# Side-chain replacements in a nanobody against a nuclear transport factor 2 family protein

The target was a nuclear transport factor 2 family protein from Actinomycetes.

Target sequence: MTDHSTPQDSTTAGGLFGGGGHVGGGATGGTRAAAHTGPDTDTAIVAARSAQLYYRYARAVDDHDYEALRAMVTDDVKMTRADGTREGVEAFLDVYRAFTAQAIPSSKHVVTNILATRAAAGEIHTQAYFEASMFGVESTRVIVGHYDDIHVERDGRLLLAHKIITVDRVLTLPAAEASYVNVGSTAAADGADA

Starting nanobody, numbered sequentially along the chain: QVQLVESGGGLVQPGGSLRLSCAASGFTISRRAMSWVRQAPGEGFEWVSSIVGNIIFYDGDSAKGRFTTSRDDAKNTLYLQMSNLQPEDTGVYYCATSDDGWLPWVPTSWGQGTQVTVSS

Structure prediction before any mutation:
Amino acid sequence: MTDHSTPQDSTTAGGLFGGGGHVGGGATGGTRAAAHTGPDTDTAIVAARSAQLYYRYARAVDDHDYEALRAMVTDDVKMTRADGTREGVEAFLDVYRAFTAQAIPSSKHVVTNILATRAAAGEIHTQAYFEASMFGVESTRVIVGHYDDIHVERDGRLLLAHKIITVDRVLTLPAAEASYVNVGSTAAADGADA
Amino acid sequence: QVQLVESGGGLVQPGGSLRLSCAASGFTISRRAMSWVRQAPGEGFEWVSSIVGNIIFYDGDSAKGRFTTSRDDAKNTLYLQMSNLQPEDTGVYYCATSDDGWLPWVPTSWGQGTQVTVSS
């Protein structure tokens, strides 16, 4: 039913039971709809929008999609990592450009456990866990950490204003052949052997 | 096997300069993220700089115009030129590398370190 189908409600204020809740028989239908008040609905919408931004970020990083990354940040975006804080779109993108310029092997970023809280002035403060597998030629690294990001609303869009990346653990594994899938085996077939 | 050997540390007076070198073997330095990391006595590790491809990243405070990172691909060697050294720069300086470049400050291999001591 539309209770966890909050997305139906995102633009219409009242769409909690727009299409399906009729099954909610009877006598209490209106009451149940009223119990799904704006504060709980707004919190769910904020969380879903922030999660989508995290997912688009993760995919854009893995796909080396700099245009997508540029489109999801503010002009004055900040990124904070152990190596310091960078400000501006070009400084933000340079982090990711450095990796692809070196023919860096593929990666998969997984973002989960996303919490989002509306703060003052259209800011949304978020926390998330991430795990990123980096498939190197000689090793595989699994990087585990968390993001503390500020997302902001601009012209009906949610944008990244500040990304804070904390690495908690790094696991280093041997490079493994894809035992049943060698679609990317050109890296393994590279004569470097290193 | 990846090997990193730092050299060029020593005792220097405040305001002095040192050039640290890190000779790498077992891999091509230009194909990996290379970093300088330091540790003062009783403190955790502090990232100083990284070079990934043609992009150099500095820690905003420690690299603020005093440190320069460079790489000599023909010699397979990483350098840290330090100038105007102060007592708070004292520590062990490590050369480090990772094979994926995504997190240059989180390396997969470390050198033994070289001691830098700045004292009057």
């Amino acid at each position: 039913m539309t209770d966890h189908s909050t997305p139906q409600d995102s633009t219409t204020a009242g769409g909690l039971f727009g299409g399906g809740g009729h099954v909610g028989g009877g006598a209490t239908g209106g009451t149940r709809a009223a119990a799904h008040t704006g504060p709980d609905t707004d919190t769910a919408i904020v969380a879903a929008r922030s999660a989508q931004l995290y997912y688009r970020y993760a995919r854009a990083v893995d796909d080396h999609d700099y245009e997508a990354l540029r489109a999801m940040v503010t002009d004055d975006v900040k990124m904070t990592r152990a190596d310091g804080t960078r400000e501006g779109v070009e400084a933000f993108l340079d982090v990711y450009r450095a990796f692809t310029a070196q023919a860096i092997p593929s990666s998969k970023h997984v973002v989960t456990n996303i919490l989002a809280t509306r703060a003052a002035a259209g800011e949304i403060h978020t926390q998330a866990y991430f795990e990123a597998s980096m498939f190197g030629v000689e090793s595989t690294r699994v990087i585990v950490g968390h993001y503390d990001d500020i997302h902001v609303e601009r012209d009906g869009r949610l944008l990244l204003a500040h990304k804070i990346i904390t690495v908690d653990r790094v696991l280093t594994l041997p490079a493994a052949e894809a035992s049943y899938v060698n679609v990317g085996s050109t890296a393994a077939a590279d004569g470097a052997d290193a | 096997q990846v090997q990193l050997v730092e050299s060029g540390g020593g005792l220097v007076q405040p305001g002095g300069s040192l050039r640290l070198s890190c000779a790498a073997s077992g891999f091509t330095i230009s194909r990996r993220a290379m970093s300088w990391v330091r540790q003062a006595p009783g403190e955790g590790f502090e990232w100083v700089s990284s070079i990934v491809g043609n992009i150099i990243f500095y820690d905003g405070d420690s690299a603020k115009g005093r440190f320069t990172t460079s790489r000599d691909d023909a010699k397979n060697t990483l350098y840290l030129q330090m100038s105007n050294l102060q007592p708070e720069d004292t520590g062990v300086y490590y050369c480090a590398t990772s094979d994926d470049g995504w997190l240059p400050w989180v390396p997969t291999s470390w050198g033994q370190g070289t001691q830098v001591t700045v004292s009057s």

All structures and outcomes here were computed, and none was confirmed by experiment.

## P104R

The first mutant put arginine in place of the binder's P104, in CDR3. The starting design had no reliable pose, so the proline had no identifiable partners. When P104R was modeled, the complex was destabilized. The mutant also lacked a reliable pose, leaving no contacts to explain the result, and the starting sequence remained the working design.

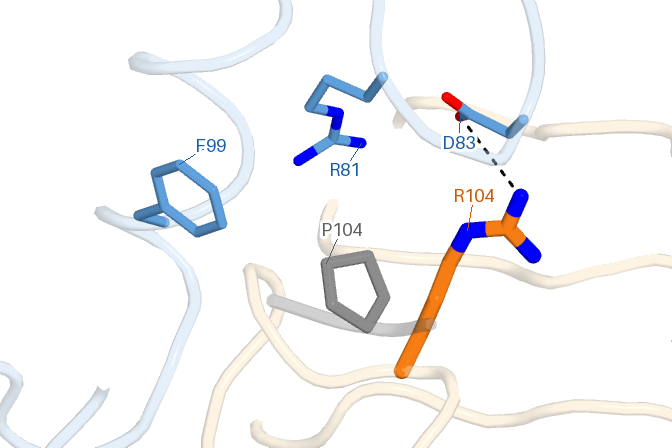
P104R with target R81, D83 and F99, showing the old side chain in gray, the new one in orange and target residues in blue. Throughout, dashed lines are the polar contacts of just the one model drawn; a bond that most other predictions lack is treated as absent in the text.

## G101V

The binder was altered by G101V, at another CDR3 position with no assignable contacts. Its predicted grip was tightened, and this became the working design. A credible pose emerged, with the valine against target Q102, in a helix, and I104, in the following loop. Valine adds nonpolar surface and restricts the backbone more than glycine does, and either may have helped CDR3 settle.

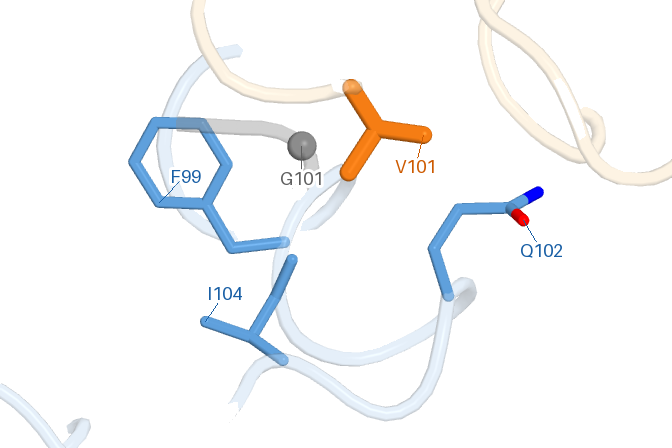
G101V with target F99, Q102 and I104.

## F57P and W102A

Two aromatic binder residues were replaced together. F57, in CDR2, had rested on target R86 and helical residues D94, V95 and A98, while W102, in CDR3, had lain among target F99, I104, M134 and I143. Set against the working design, the mutant was predicted to bind far more weakly. No dependable pose remained. Alanine probably left the hydrophobic patch uncovered, and proline may have distorted CDR2, but their effects could not be separated.

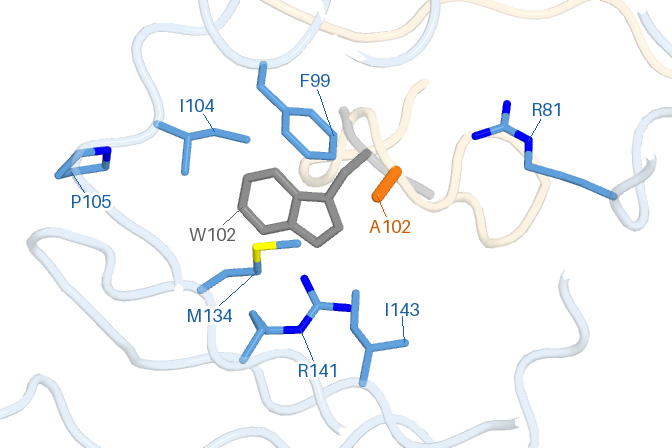
W102A with target R81, F99, I104, P105, M134, R141 and I143.

## F57Y

F57Y added just a hydroxyl to the binder ring that met target R86, D94, V95 and A98. With this replacement, predicted affinity fell sharply. The model no longer placed the binder reliably. One plausible reading is that the space between the target's strand and helix could not accommodate a longer rigid side chain.

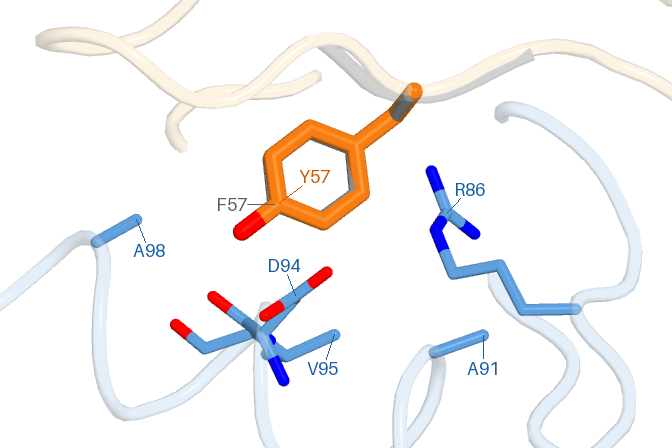
F57Y laid onto the earlier design's pose, with target R86, A91, D94, V95 and A98.

## G53L and I55M

In the binder's CDR2, G53 had grazed target Q102, and I55 had leaned on helical residues D94, R97 and A98. The G53L and I55M mutant was classified as strongly affinity-reducing in the prediction. Its pose became uncertain. Leucine may have crowded a turn that needed glycine, or flexible methionine may have fitted the helix less well than branched isoleucine.

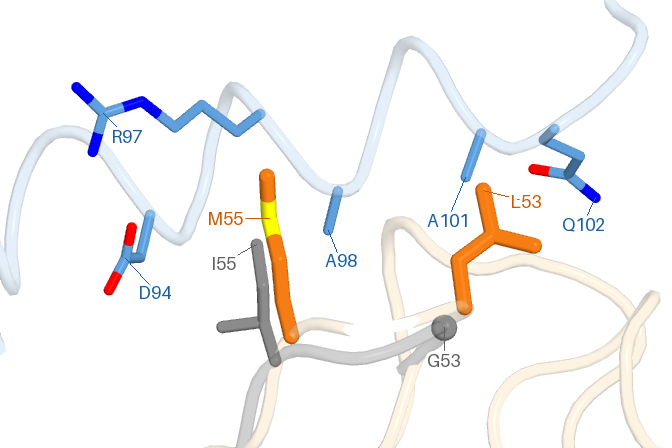
I55M and G53L with target D94, R97, A98, A101 and Q102.

## R31L and V52F

The binder's R31, in CDR1, had only brushed target Q102, whereas V52, in CDR2, had sat against target A98. When R31L and V52F were modeled together, the complex was greatly destabilized. No trustworthy placement was found. A phenyl ring could have been too bulky so close to the helix, although losing the arginine might also have mattered.

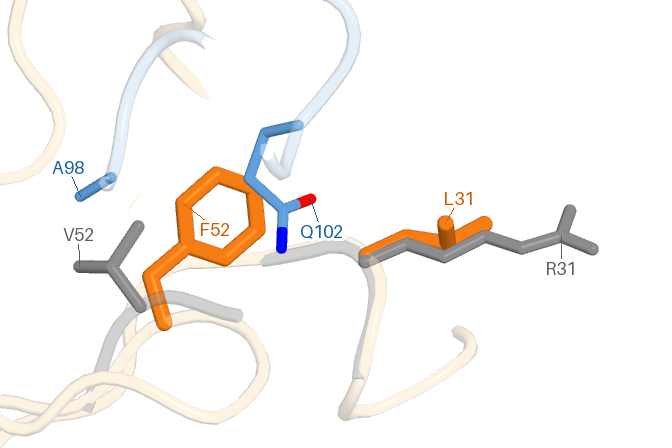
V52F and R31L laid onto the earlier design's pose, with target A98 and Q102.

## S50Y and W105L

The binder was altered by S50Y in CDR2 and W105L in CDR3. The serine had made slight contact with target D83, and the tryptophan had covered target R81, A82, D83 and V167. The predicted grip was loosened severely. With no settled pose to inspect, the cause was open: leucine offered less surface than tryptophan, while tyrosine demanded more room than serine.

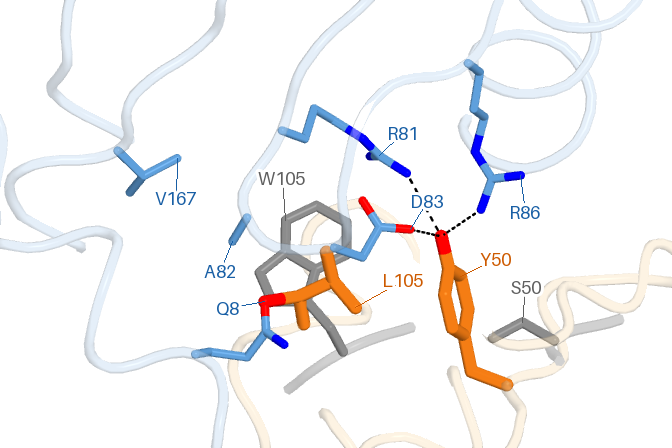
W105L and S50Y with target Q8, R81, A82, D83, R86 and V167.

## N54D

N54D gave a negative charge to a binder CDR2 residue that had no lasting contact with the target. Compared with the working design, the mutant was predicted to bind about equally well, and it was not adopted. The aspartate also stayed clear of the target, which probably explained why the charge mattered little.

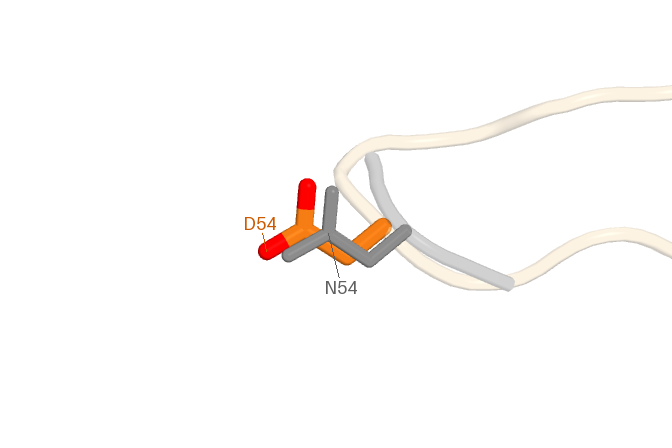
N54D, with no target residue close enough to be drawn.

## S30D and D100N

The binder's S30, in CDR1, had made a backbone hydrogen bond to target Q102, and D100, in CDR3, had formed a salt bridge with target R141. With S30D and D100N, predicted affinity held roughly steady, and the working design stayed unchanged. D30 merely skimmed target Q102, as N100 did target R141 and V170. Both polar links thus seemed dispensable, perhaps because water competes well for exposed groups, though the replacements could have offset each other.

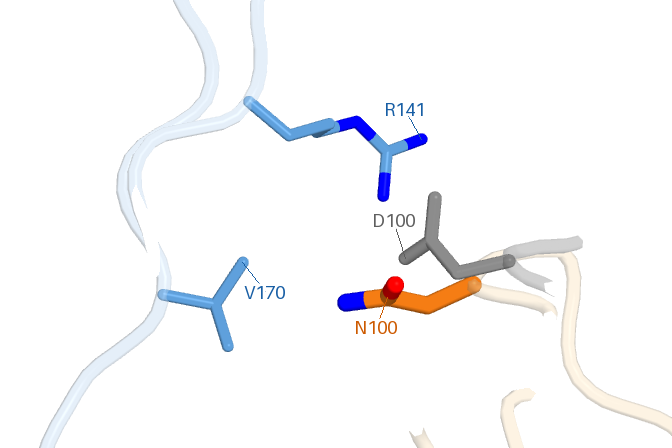
D100N with target R141 and V170.

## F57Q and P104A

This mutant paired F57Q, at the binder ring lying on target R86, D94, V95 and A98, with P104A, at a proline resting on target R81. The prediction classified it as affinity-enhancing, and both replacements entered the working design.

The binder's Q57 kept contact with target V95, hydrogen-bonded through its backbone to target R86, and bonded to the backbone of target D94. Neighboring binder residue Y58 settled against target D83, G84 and R86, while A104 hardly reached target R81. A flexible, neutral amide may have let CDR2 fit the target's strand better than a ring had, but neither replacement was tested alone.

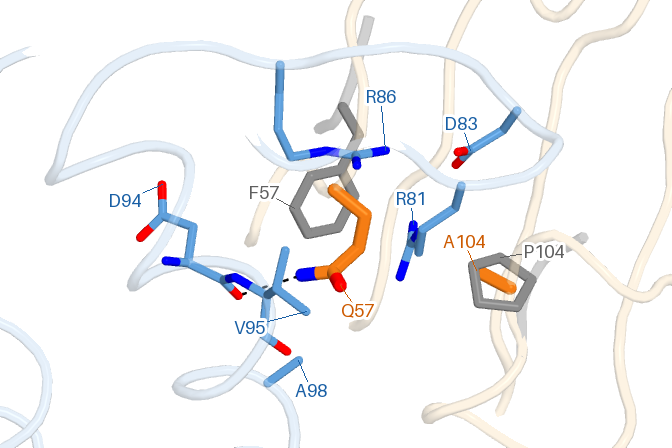
F57Q and P104A with target R81, D83, R86, D94, V95 and A98.

## S30A and Y58R

Here the binder's S30 had a backbone hydrogen bond to target Q102, and Y58 lay across target D83, G84 and R86. When S30A and Y58R were modeled, the complex was markedly destabilized.

A30 lost steady contact, and R58 only grazed target R86. The binder's I55 and Q57 also lost their links to target D94, and I55 left target R97, despite a new salt bridge from binder D99 to target R141. Since the bond at position 30 had seemed expendable earlier, Y58R was the likelier cause, trading a flat ring for a positive charge near a target arginine.

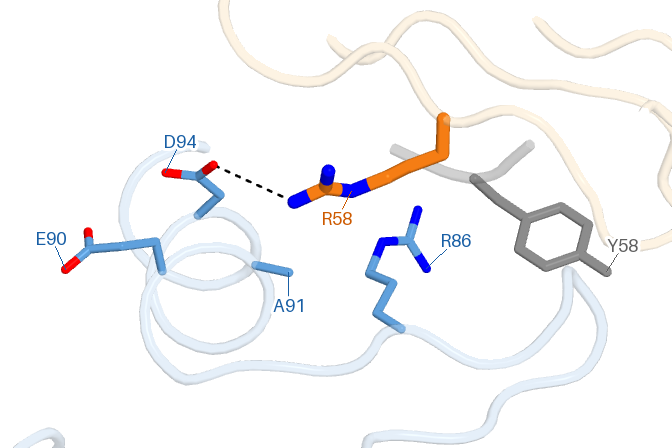
Y58R, with the old binder laid onto the new pose and target R86, E90, A91 and D94 drawn.

## Y58F

The binder was altered by Y58F alone, which removed the hydroxyl from the ring covering target D83, G84 and R86. Its predicted grip was loosened greatly. The phenylalanine made no steady contact, and binder Q57 lost both its backbone bond to target R86 and its contact with target V95. A ring alone was apparently insufficient. The hydroxyl may have suited this polar surface, although no specific bond from it was identified.

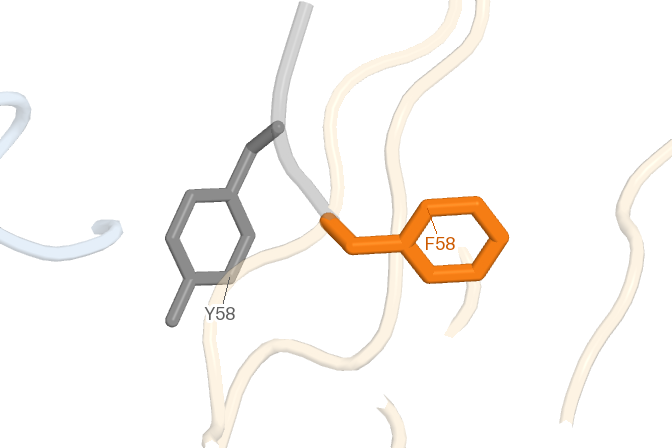
Y58F, with the old binder laid onto the new pose and no target residue close enough to be drawn.

## R31Q and Q57K

The binder's R31 had lightly touched target Q102, while Q57 had hydrogen-bonded to target R86 and D94 and rested on V95. Relative to the working design, the R31Q and Q57K mutant was predicted to be a much weaker binder.

Q31 had no steady partner, and K57 lay against target A98 without the former hydrogen bonds. Binder V52 and I55 lost helix contacts, although binder D99 gained a salt bridge to target R141. Lysine cannot accept hydrogen bonds through its side chain and may have been repelled by target R86, but R31Q could have contributed too.

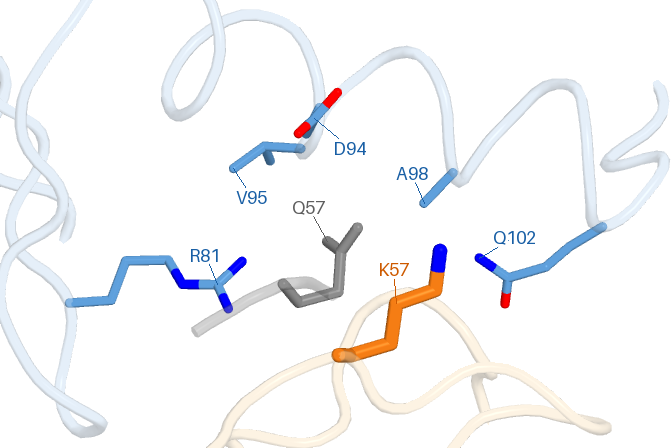
Q57K with target R81, D94, V95, A98 and Q102.

## I56V

I56V shortened a binder CDR2 side chain that had only just reached target D94. Predicted affinity stayed about level, and isoleucine was retained. Valine made the same glancing contact, and binder Q57's loss of contact with target V95 had no evident cost. Position 56 was probably peripheral enough to tolerate a small trim.

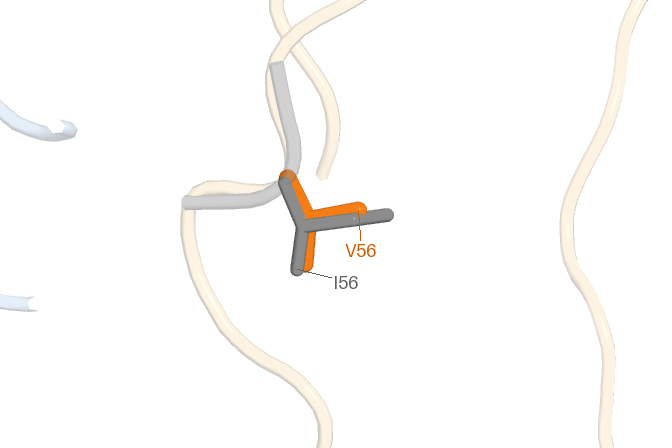
I56V, with no target residue close enough to be drawn.

## A33L

A33L enlarged a binder CDR1 residue that had no persistent target contact. The mutant was classified as strongly affinity-enhancing in the prediction and became the working design.

The leucine itself scarcely touched target Q102, but the pose shifted. Binder V52 gained contact with target A101, binder Q57 reached target A98, and binder D99 made a backbone hydrogen bond to target Q102. Meanwhile, binder Q57 lost its bond to target D94, and binder L103 left target I143. The benefit was probably indirect, with leucine bracing the binder's loops in a better arrangement against the helix.

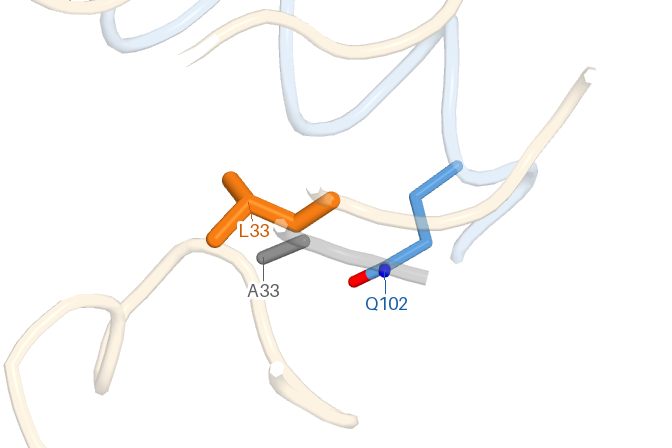
A33L with target Q102.

## Y58N

Y58N substituted a small amide for the binder tyrosine that still lay on target D83, G84 and R86. When it was modeled, the complex was heavily destabilized. N58 found no lasting partner. Binder Q57 lost contact with target A98 and exchanged its backbone bond to target R86 for a different hydrogen bond to that residue. Taken with Y58F, this suggested that the site needed both tyrosine's ring and its polar tip.

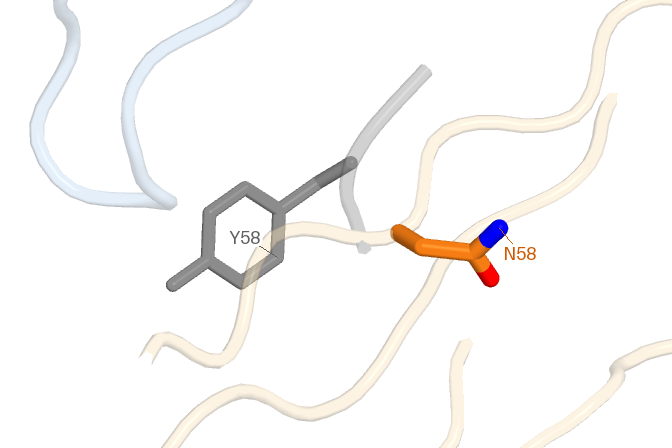
Y58N, with the old binder laid onto the new pose and no target residue close enough to be drawn.

## S98R and D99G

The binder was altered by S98R and D99G in CDR3, where the serine had brushed target Q102 and the aspartate had made a backbone hydrogen bond to it. The predicted grip was loosened substantially.

Neither new residue kept steady contact. Binder V101 lost its side-chain contact with target Q102, and binder I55 and Q57 left target A98, though Q57 regained its bond to target D94. Glycine can still form backbone bonds, so the likelier explanation was a change in loop shape, caused by its flexibility or by arginine's bulk and charge.

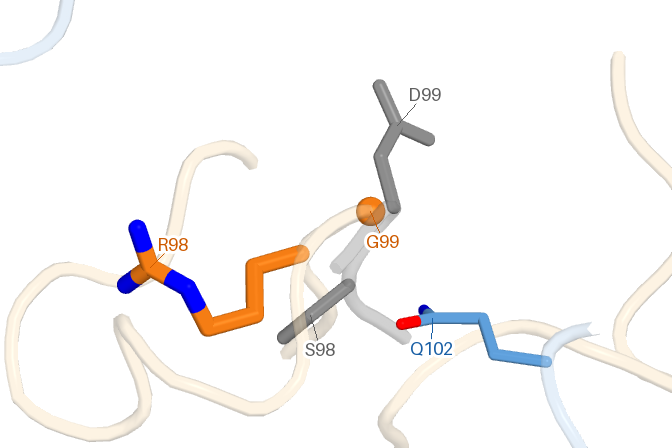
D99G and S98R with target Q102.

## W105E

W105E placed an acid where the binder's tryptophan had spanned target R81, A82, D83 and V167. Measured against the working design by prediction, the mutant was a far weaker binder.

The glutamate made only faint contact with target A82. Binder V52, I55 and Q57 lost helix contacts, while binder A104 met target D83 and Q57 bonded to the backbone of target D94. Losing the broad ring probably removed an anchor, as it may have with leucine earlier, and a negative charge near target D83 could have added to the cost.

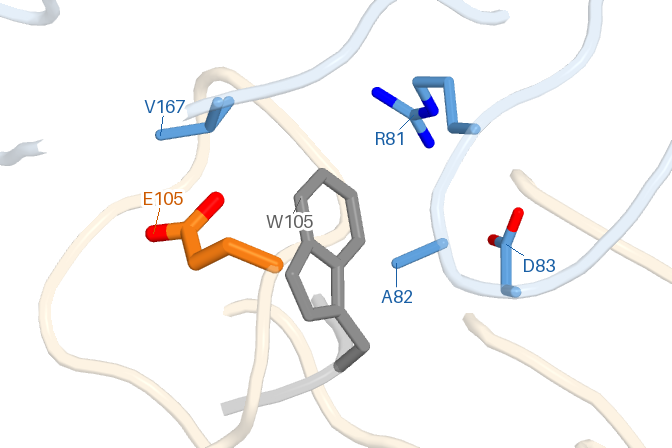
W105E with target R81, A82, D83 and V167.

## What the predictions favored for this target

The best design carried A33L, F57Q, G101V and P104A. It had a confidently modeled interface and was predicted to bind far better than the start.

Final sequence: QVQLVESGGGLVQPGGSLRLSCAASGFTISRRLMSWVRQAPGEGFEWVSSIVGNIIQYDGDSAKGRFTTSRDDAKNTLYLQMSNLQPEDTGVYYCATSDDVWLAWVPTSWGQGTQVTVSS

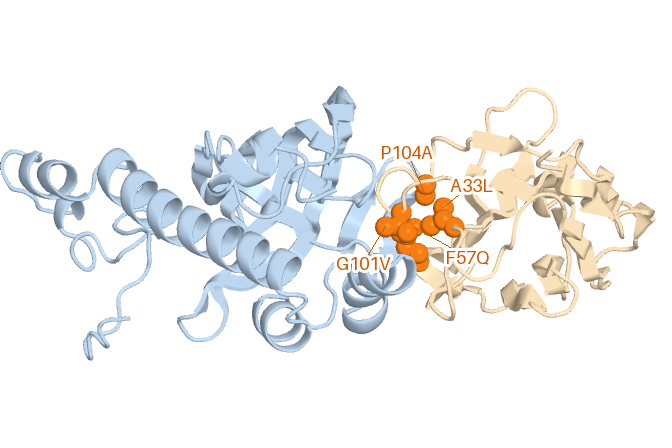
The whole final complex, with the target in pale blue, the binder in pale orange and side chains that differ from the start as orange spheres.

Along the target's helix from D94 to Q102, the predictions favored branched nonpolar side chains at binder positions 52, 55 and 101, with leucine at 33 apparently supporting the fit. Backbone hydrogen bonds from binder D99 and V101 held target Q102, and binder R31 bonded to the backbone of target A101.

Along the target's stretch from R81 to R86, the predictions favored neutral glutamine at binder position 57, tyrosine at 58 and tryptophan at 105, with framework W47 also meeting target D83. Binder W102 covered the hydrophobic patch of target F99, I104, M134 and I143, and binder L103 lay against target V167 and V170. Binder positions 54 and 56 tolerated conservative replacements, and the salt bridge from binder D100 to target R141 appeared optional.

The clearest replacements to avoid in the binder were tyrosine at 57, phenylalanine or asparagine at 58, and glutamate at 105. Added bulk at 50, 52 or 53, positive charge at 57, 58 or 98, proline at 57, glycine at 99 and alanine at 102 were also disfavored, though only in paired replacements.